Researcher: What surface does the binder cover on this TetR-type helix-turn-helix domain protein from Actinomycetes?

The target sequence is: MSDDVLLDAAKKCVLAVGVRRTTLAEIARTAKVSRMTVYRRFPDVRSVLATLMTREFGGLLQGAAEPEVEPAHFREKLVQSSSAAVAALSGDPLFRTLLDLDSELVLPYIVERFGKTQRFAEGVILHLLKSGHEDGSIRKGDLAAQARTLLLLIQSFAFSYRPAIADVDEKKLMAEFANVLDAALRP

The starting binder, a 69-residue minibinder, is: MSLSRRDKSSFRSVRLLLFFAMYAFILEILADEDGDEESEEVEEFFEFARRVARNFLLDDDELRRRRRR

In silico complex, binder last:
Amino acid sequence: MSDDVLLDAAKKCVLAVGVRRTTLAEIARTAKVSRMTVYRRFPDVRSVLATLMTREFGGLLQGAAEPEVEPAHFREKLVQSSSAAVAALSGDPLFRTLLDLDSELVLPYIVERFGKTQRFAEGVILHLLKSGHEDGSIRKGDLAAQARTLLLLIQSFAFSYRPAIADVDEKKLMAEFANVLDAALRP
Amino acid sequence: MSLSRRDKSSFRSVRLLLFFAMYAFILEILADEDGDEESEEVEEFFEFARRVARNFLLDDDELRRRRRR
Repeated sequence: MSDDVLLDAAKKCVLAVGVRRTTLAEIARTAKVSRMTVYRRFPDVRSVLATLMTREFGGLLQGAAEPEVEPAHFREKLVQSSSAAVAALSGDPLFRTLLDLDSELVLPYIVERFGKTQRFAEGVILHLLKSGHEDGSIRKGDLAAQARTLLLLIQSFAFSYRPAIADVDEKKLMAEFANVLDAALRP
Repeated sequence: MSLSRRDKSSFRSVRLLLFFAMYAFILEILADEDGDEESEEVEEFFEFARRVARNFLLDDDELRRRRRR
């Protein structure tokens, strides 16, 4: 039996009950295999989910599309990247489930501290900002402050996306998001 | 984890890097809930993410050369 059967079951479990409540026993029941079959392949839930995340990302790599429009400069690249980030996060079922069913696990990263993932994302933003300073397309400013502000804007839109489009047109909202970012970064 | 030439070209897409960060976030949250601040699973994901970002940065170097022209 391939790992795909177990990984498909794990994804179903996460989408149904969230990451905290997904167990190896439930994965085994969902996959219709013995618990020993699962334990032999994966010592814990975290190892299953790491393998699942690797597979999901690998699938995206195989089917990835290049950006439709090549950016002319780093301001445009940063605005496009930020809009893509919001769209990618808000459209992903696993991310939505995390917010819907595991929100108590997310909240500390909003109100108490930044984690490794947020710091990694901020580093990517900072690199793009620095490049935009160098090519003249992004107004000079404090790199750390600019990067943190963009992280918070992206994060805010990603976390609040569903209510944000409940009574505001989605296309108009995202166009405004892009316009605000572009205007704020113009030299 | 070994990347093909096609896979490296796909990493130029910021969307793919952001999807990777999202999946890493799920694992980070699980490790934190377990009290495992030095999780090897999380560290392995970020080591992979840094390799992906390096390919993304190579694309940035190409953009800089075009602008300098």

Modeller: A largely helical, nonpolar stretch including target Met53, Phe57, Tyr109 and Phe120, bordered by charged residues such as Arg46 and Lys116. Two binder helices lie against it. All structures and binding outcomes here are computed predictions, not measurements.

Researcher: Does F20L/D60S, in the binder's first and second helices respectively, damage the interface?

Modeller: No, predicted binding holds. Leucine still meets target Phe57. Binder Ser60 gives up contact with target Phe74 and a salt bridge to Lys77, touching His127 instead. Neither change is kept.

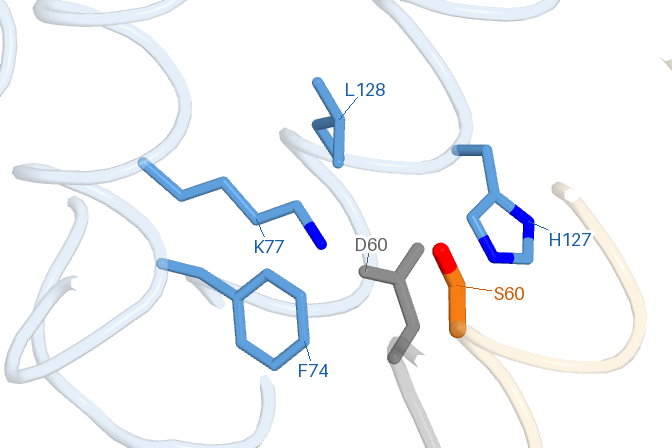
D60S near target Phe74, Lys77 and His127, with the old side chain gray, the new one orange and target residues blue. Each close-up shows one of several predicted models, with close polar atoms joined by dashes; some don't hold up in repeat predictions, and the text doesn't count them.

Researcher: With F11R/F48A, is binding tightened or loosened?

Modeller: Seemingly neither, in the model. Both phenylalanines lie against target Phe57. Binder Arg11 instead pairs with target Glu70, while Ala48 makes no lasting contact, so both rings may be dispensable. The start remains the running best.

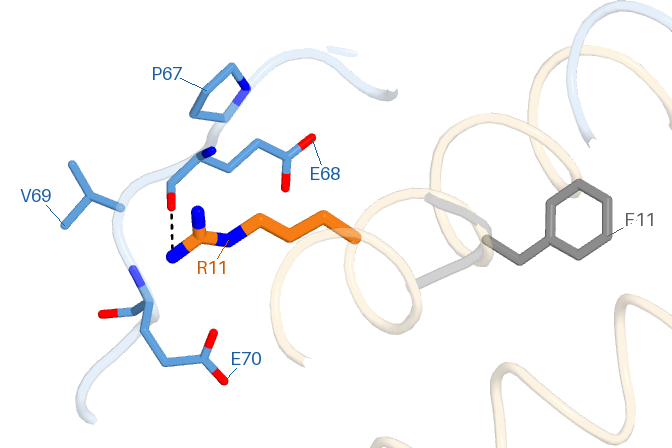
F11R near target Glu68 and Glu70, with the old binder laid onto the new pose.

Researcher: Would L17R/A21E, both in the first helix, make the binder worse or better?

Modeller: Worse, by prediction, and the model cannot place it reliably. In the running best, binder Leu17 rests on target Phe120 and Val124, and Ala21 grazes Thr117. Charges probably suit this nonpolar patch poorly, though either change could be responsible.

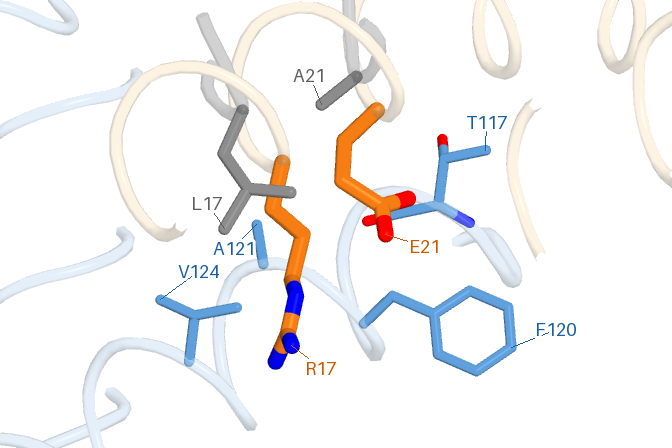
L17R/A21E near target Thr117, Phe120, Ala121 and Val124.

Researcher: After F25R/A31E, does the binder bind more or less avidly?

Modeller: Less avidly, the prediction suggests, again without a trustworthy pose. Binder Phe25 normally nestles among target Leu98, Tyr109 and Thr117, while Ala31 touches Arg46. Burying arginine at the ring's site is a plausible cost, but the changes are not separated.

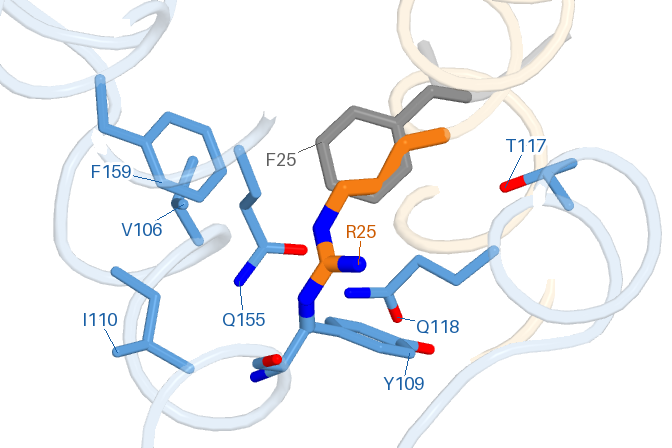
F25R near target Val106, Tyr109, Thr117 and Phe159.

Researcher: With L57F/R66K in the second helix, would the binder hold on more firmly?

Modeller: No, it is expected to hold about as firmly as before. Binder Phe57 keeps leucine's contact with target His127 and adds Val124, while Lys66 loses arginine's salt bridge to target Glu70. The running best stands.

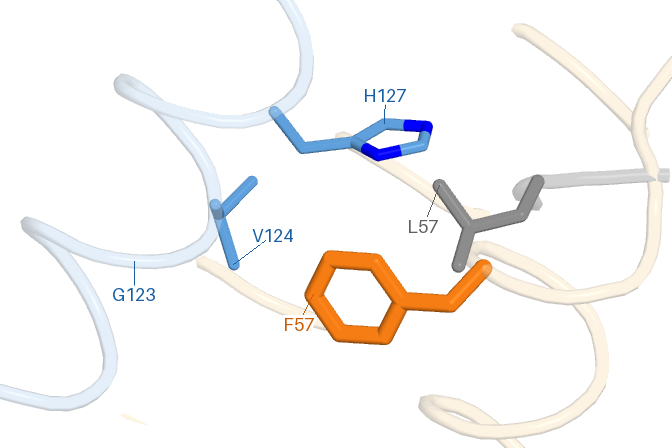
L57F near target Val124 and His127.

Researcher: Would the R15F/I26M design bind weaker than the running best, or stronger?

Modeller: Probably neither; the predictions are roughly equal. Binder Phe15 spreads beyond target Ala84 to Ala85 and Ala88, and Met26 reaches Leu98 as well as Leu94. However, the second helix loses contacts with target Phe74, perhaps offsetting this. Neither change is kept.

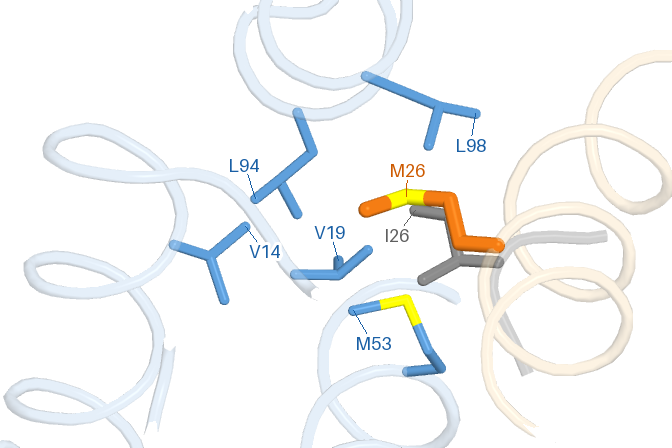
I26M near target Met53, Leu94 and Leu98.

Researcher: Does A21L/E38D harm the interface?

Modeller: No, it likely benefits predicted binding, and this design becomes the running best. Where binder Ala21 only grazes target Thr117, leucine fits against Thr117, Phe120 and Ala121. Binder loop position 38 has no stable target contact either way, so filling that nonpolar space is the likelier explanation, although it is not isolated.

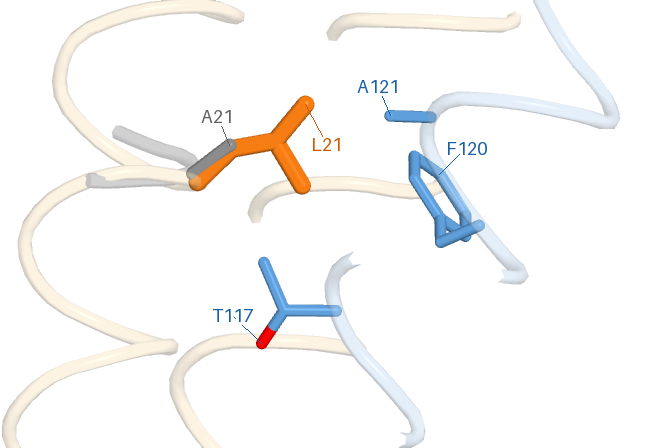
A21L near target Thr117, Phe120 and Ala121.

Researcher: Does L63V/R67T, near the binder's C-terminus, tighten or loosen binding?

Modeller: Apparently neither, as modelled. Valine retains target His73 and Phe74 but loses Pro71 and Lys77. Threonine gives up arginine's hydrogen bond to the backbone of target Asp135. This end appears tolerant, and the running best stays.

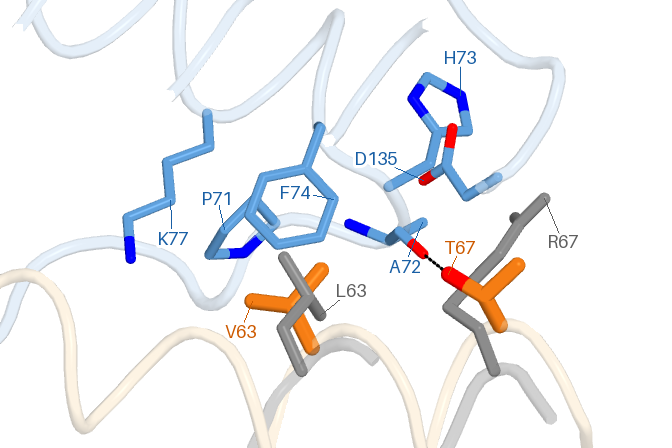
L63V/R67T near target His73, Phe74, Lys77 and Asp135.

Researcher: Hypothetically, would E28H/F45I make binding worse or better?

Modeller: Far worse, by prediction, with no dependable pose. Binder Glu28 normally hydrogen-bonds to the backbone of target Lys116 and Thr117, and to the Thr117 side chain. Histidine probably cannot reproduce that network. Binder Phe45, which covers target Ala50 and Met53, also changes and may share the blame.

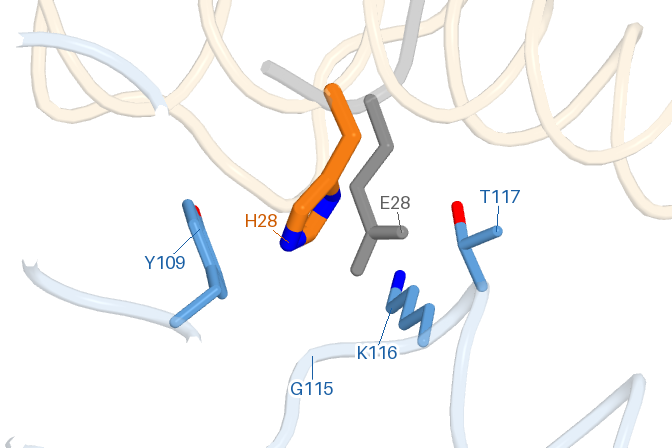
E28H near target Tyr109, Gly115, Lys116 and Thr117.

Researcher: After F25Y/F46Y, is binding more or less avid?

Modeller: Less avid, the model indicates. Binder Tyr25 trades target Leu98 and Val106 for Phe95, Gln118 and Phe159, and loses a backbone hydrogen bond to Thr117. Binder Phe46 lies across target Lys116, Thr117 and Phe120, whereas tyrosine only brushes Lys116. Either added hydroxyl may disturb a close fit.

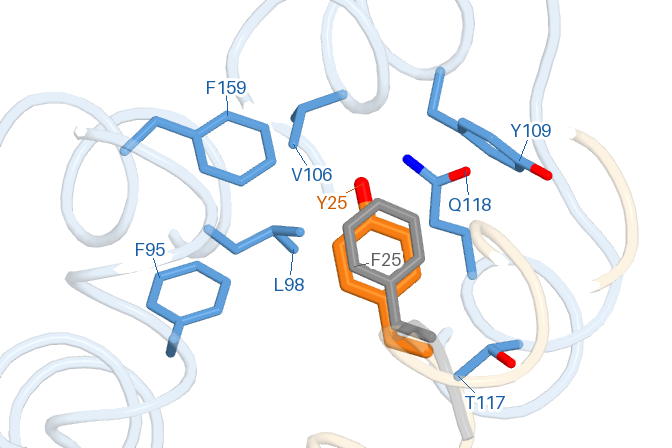
F25Y near target Phe95, Leu98, Val106, Tyr109 and Phe159.

Researcher: Would R15M/F46T give a firmer hold?

Modeller: No, the predicted hold is about the same. Binder position 15 makes only glancing contact either way, and Thr46 just skims target Thr117 and Phe120. The contacts do not explain why losing the ring's packing is tolerated. The running best is unchanged.

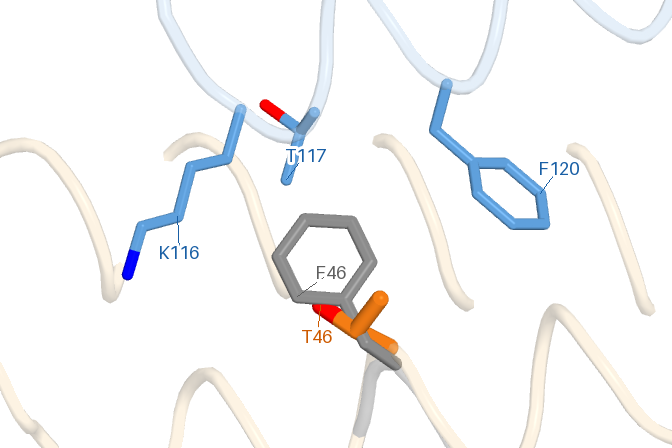
F46T near target Lys116, Thr117 and Phe120.

Researcher: Would L18F/F19K, in the first helix, bind weaker or stronger than the running best?

Modeller: Most likely stronger, by prediction, and both changes carry forward. Binder Lys19 keeps phenylalanine's contact with target Leu60 and adds a salt bridge to Asp92. Binder Phe18 retains target Ala85 but loses Ala84 and Ala88. Lysine's nonpolar stem and charged tip seem suited to this boundary, though the credit cannot be divided.

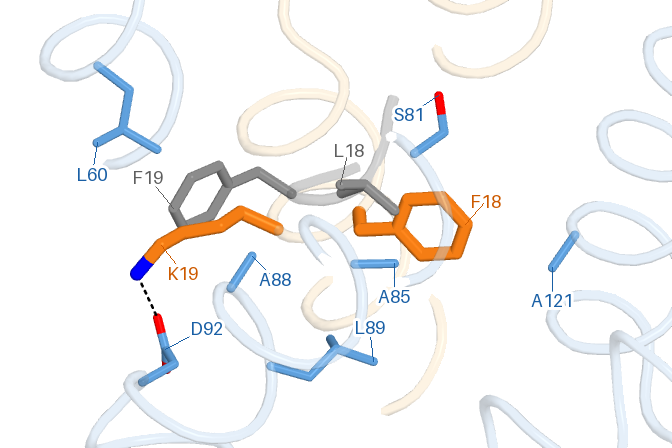
L18F/F19K near target Leu60, Ala85, Ala88 and Asp92.

Researcher: Does R15L/F46E damage the interface?

Modeller: Yes, predicted binding likely suffers. In the running best, binder Arg15 now pairs with target Glu66; leucine keeps only the Ala88 contact. Binder Glu46 gains a salt bridge to target Lys116 but leaves Thr117 and Phe120. That new pairing apparently fails to repay the combined losses.

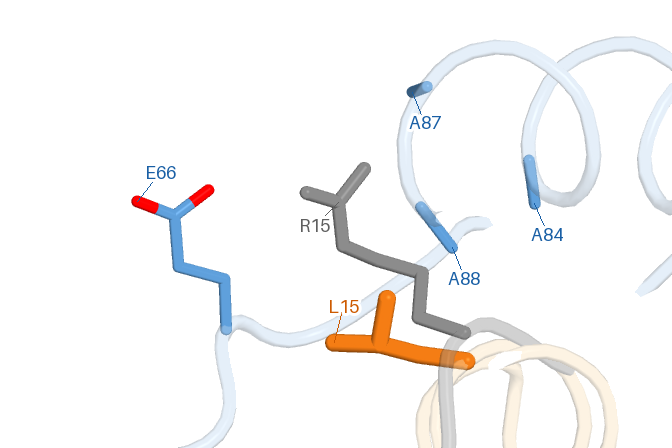
R15L near target Glu66, Ala84 and Ala88.

Researcher: With F20L/F48W, is binding tightened or loosened?

Modeller: Tightened, by the look of the prediction, making this the running best. Binder Leu20 maintains contact with target Phe57, while Trp48 loses it and finds no steady partner. Elsewhere, binder Phe25 reaches target Phe159. The contacts give no clear reason for the gain, and F20L is neutral in its earlier pairing with D60S.

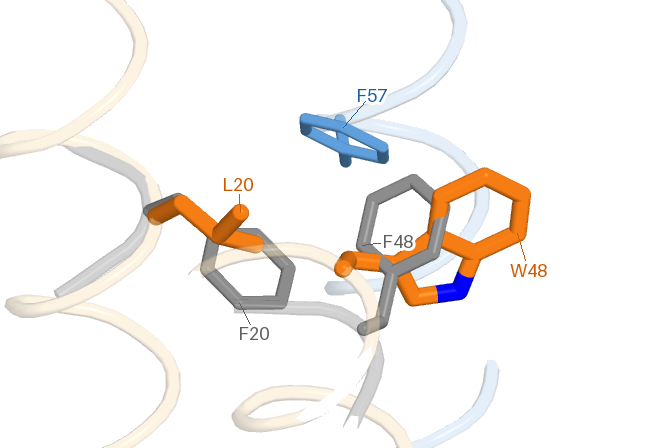
F48W and F20L near target Phe57.

Researcher: Would R12N/D36Q make the binder worse or better?

Modeller: Worse, according to the model. Binder Arg12 hydrogen-bonds to the backbone of target Gly63 and rests on Ala65, while Asp36, in the binder's loop, forms a salt bridge with target Arg46. The neutral replacements hardly reach the target, suggesting that one or both polar links matter.

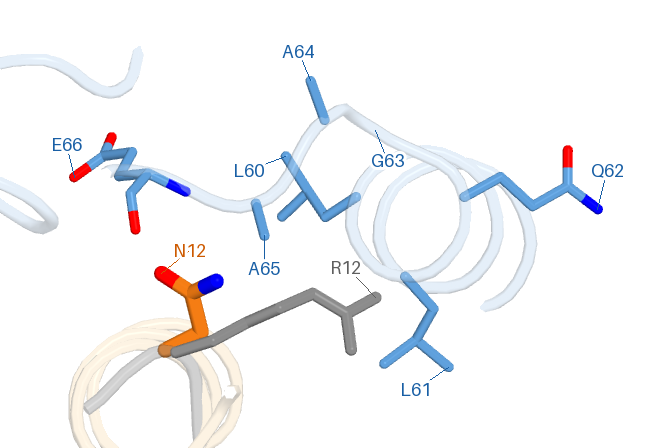
R12N near target Gly63, Ala65 and Glu66.

Researcher: After F46L/R50E, does the binder bind more or less avidly?

Modeller: Apparently neither; predicted binding looks unchanged. Binder Leu46 preserves contacts with target Lys116, Thr117 and Phe120, and Glu50 touches Phe120 as arginine does. Neither the ring nor the positive charge seems essential, and the running best stays.

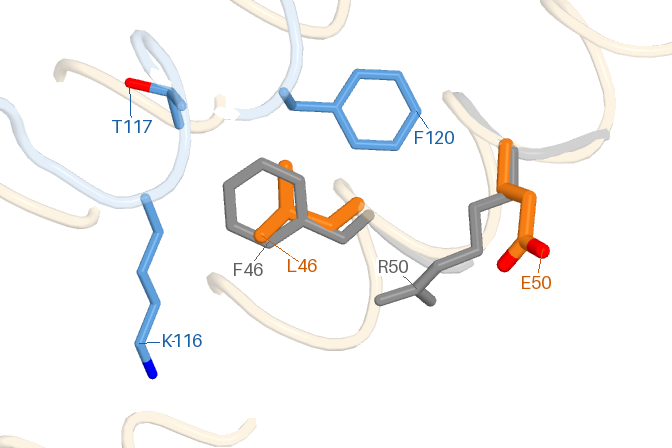
F46L/R50E near target Lys116, Thr117 and Phe120.

Researcher: Which design is best overall?

Modeller: The one combining A21L/E38D, L18F/F19K and F20L/F48W. It is predicted to bind far better than the start, with a confidently modelled interface.

Its sequence is: MSLSRRDKSSFRSVRLLFKLLMYAFILEILADEDGDEDSEEVEEFFEWARRVARNFLLDDDELRRRRRR

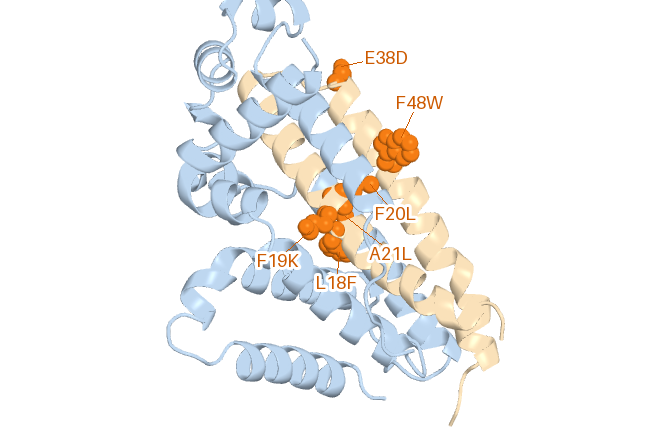
The whole final complex, with the target pale blue, the binder pale orange and side chains that differ from the start as orange spheres.

Researcher: What does this target want from a binder?

Modeller: The predictions favor a first helix with a nonpolar face: binder Leu17 and Leu21 against the target's Phe120 and Val124 patch, and Phe25 among Leu98, Val106 and Tyr109. They also favor polar partners around it: binder Glu28 at target Lys116 and Thr117, Lys19 at Asp92, Arg12 and Arg15 at the Gly63 to Glu66 loop, and Asp36 at Arg46. In the second helix, binder Phe45 covers target Met53, and position 46 accepts phenylalanine, leucine or threonine, while the C-terminal end seems forgiving.

Because the changes come in pairs, these assignments are inferences. The predictions argue against charges at binder positions 17, 21 and 25, tyrosine at 25 or 46, glutamate at 46, and removing the polar links at 12 and 36. Above all, they disfavor replacing binder Glu28 and Phe45 together.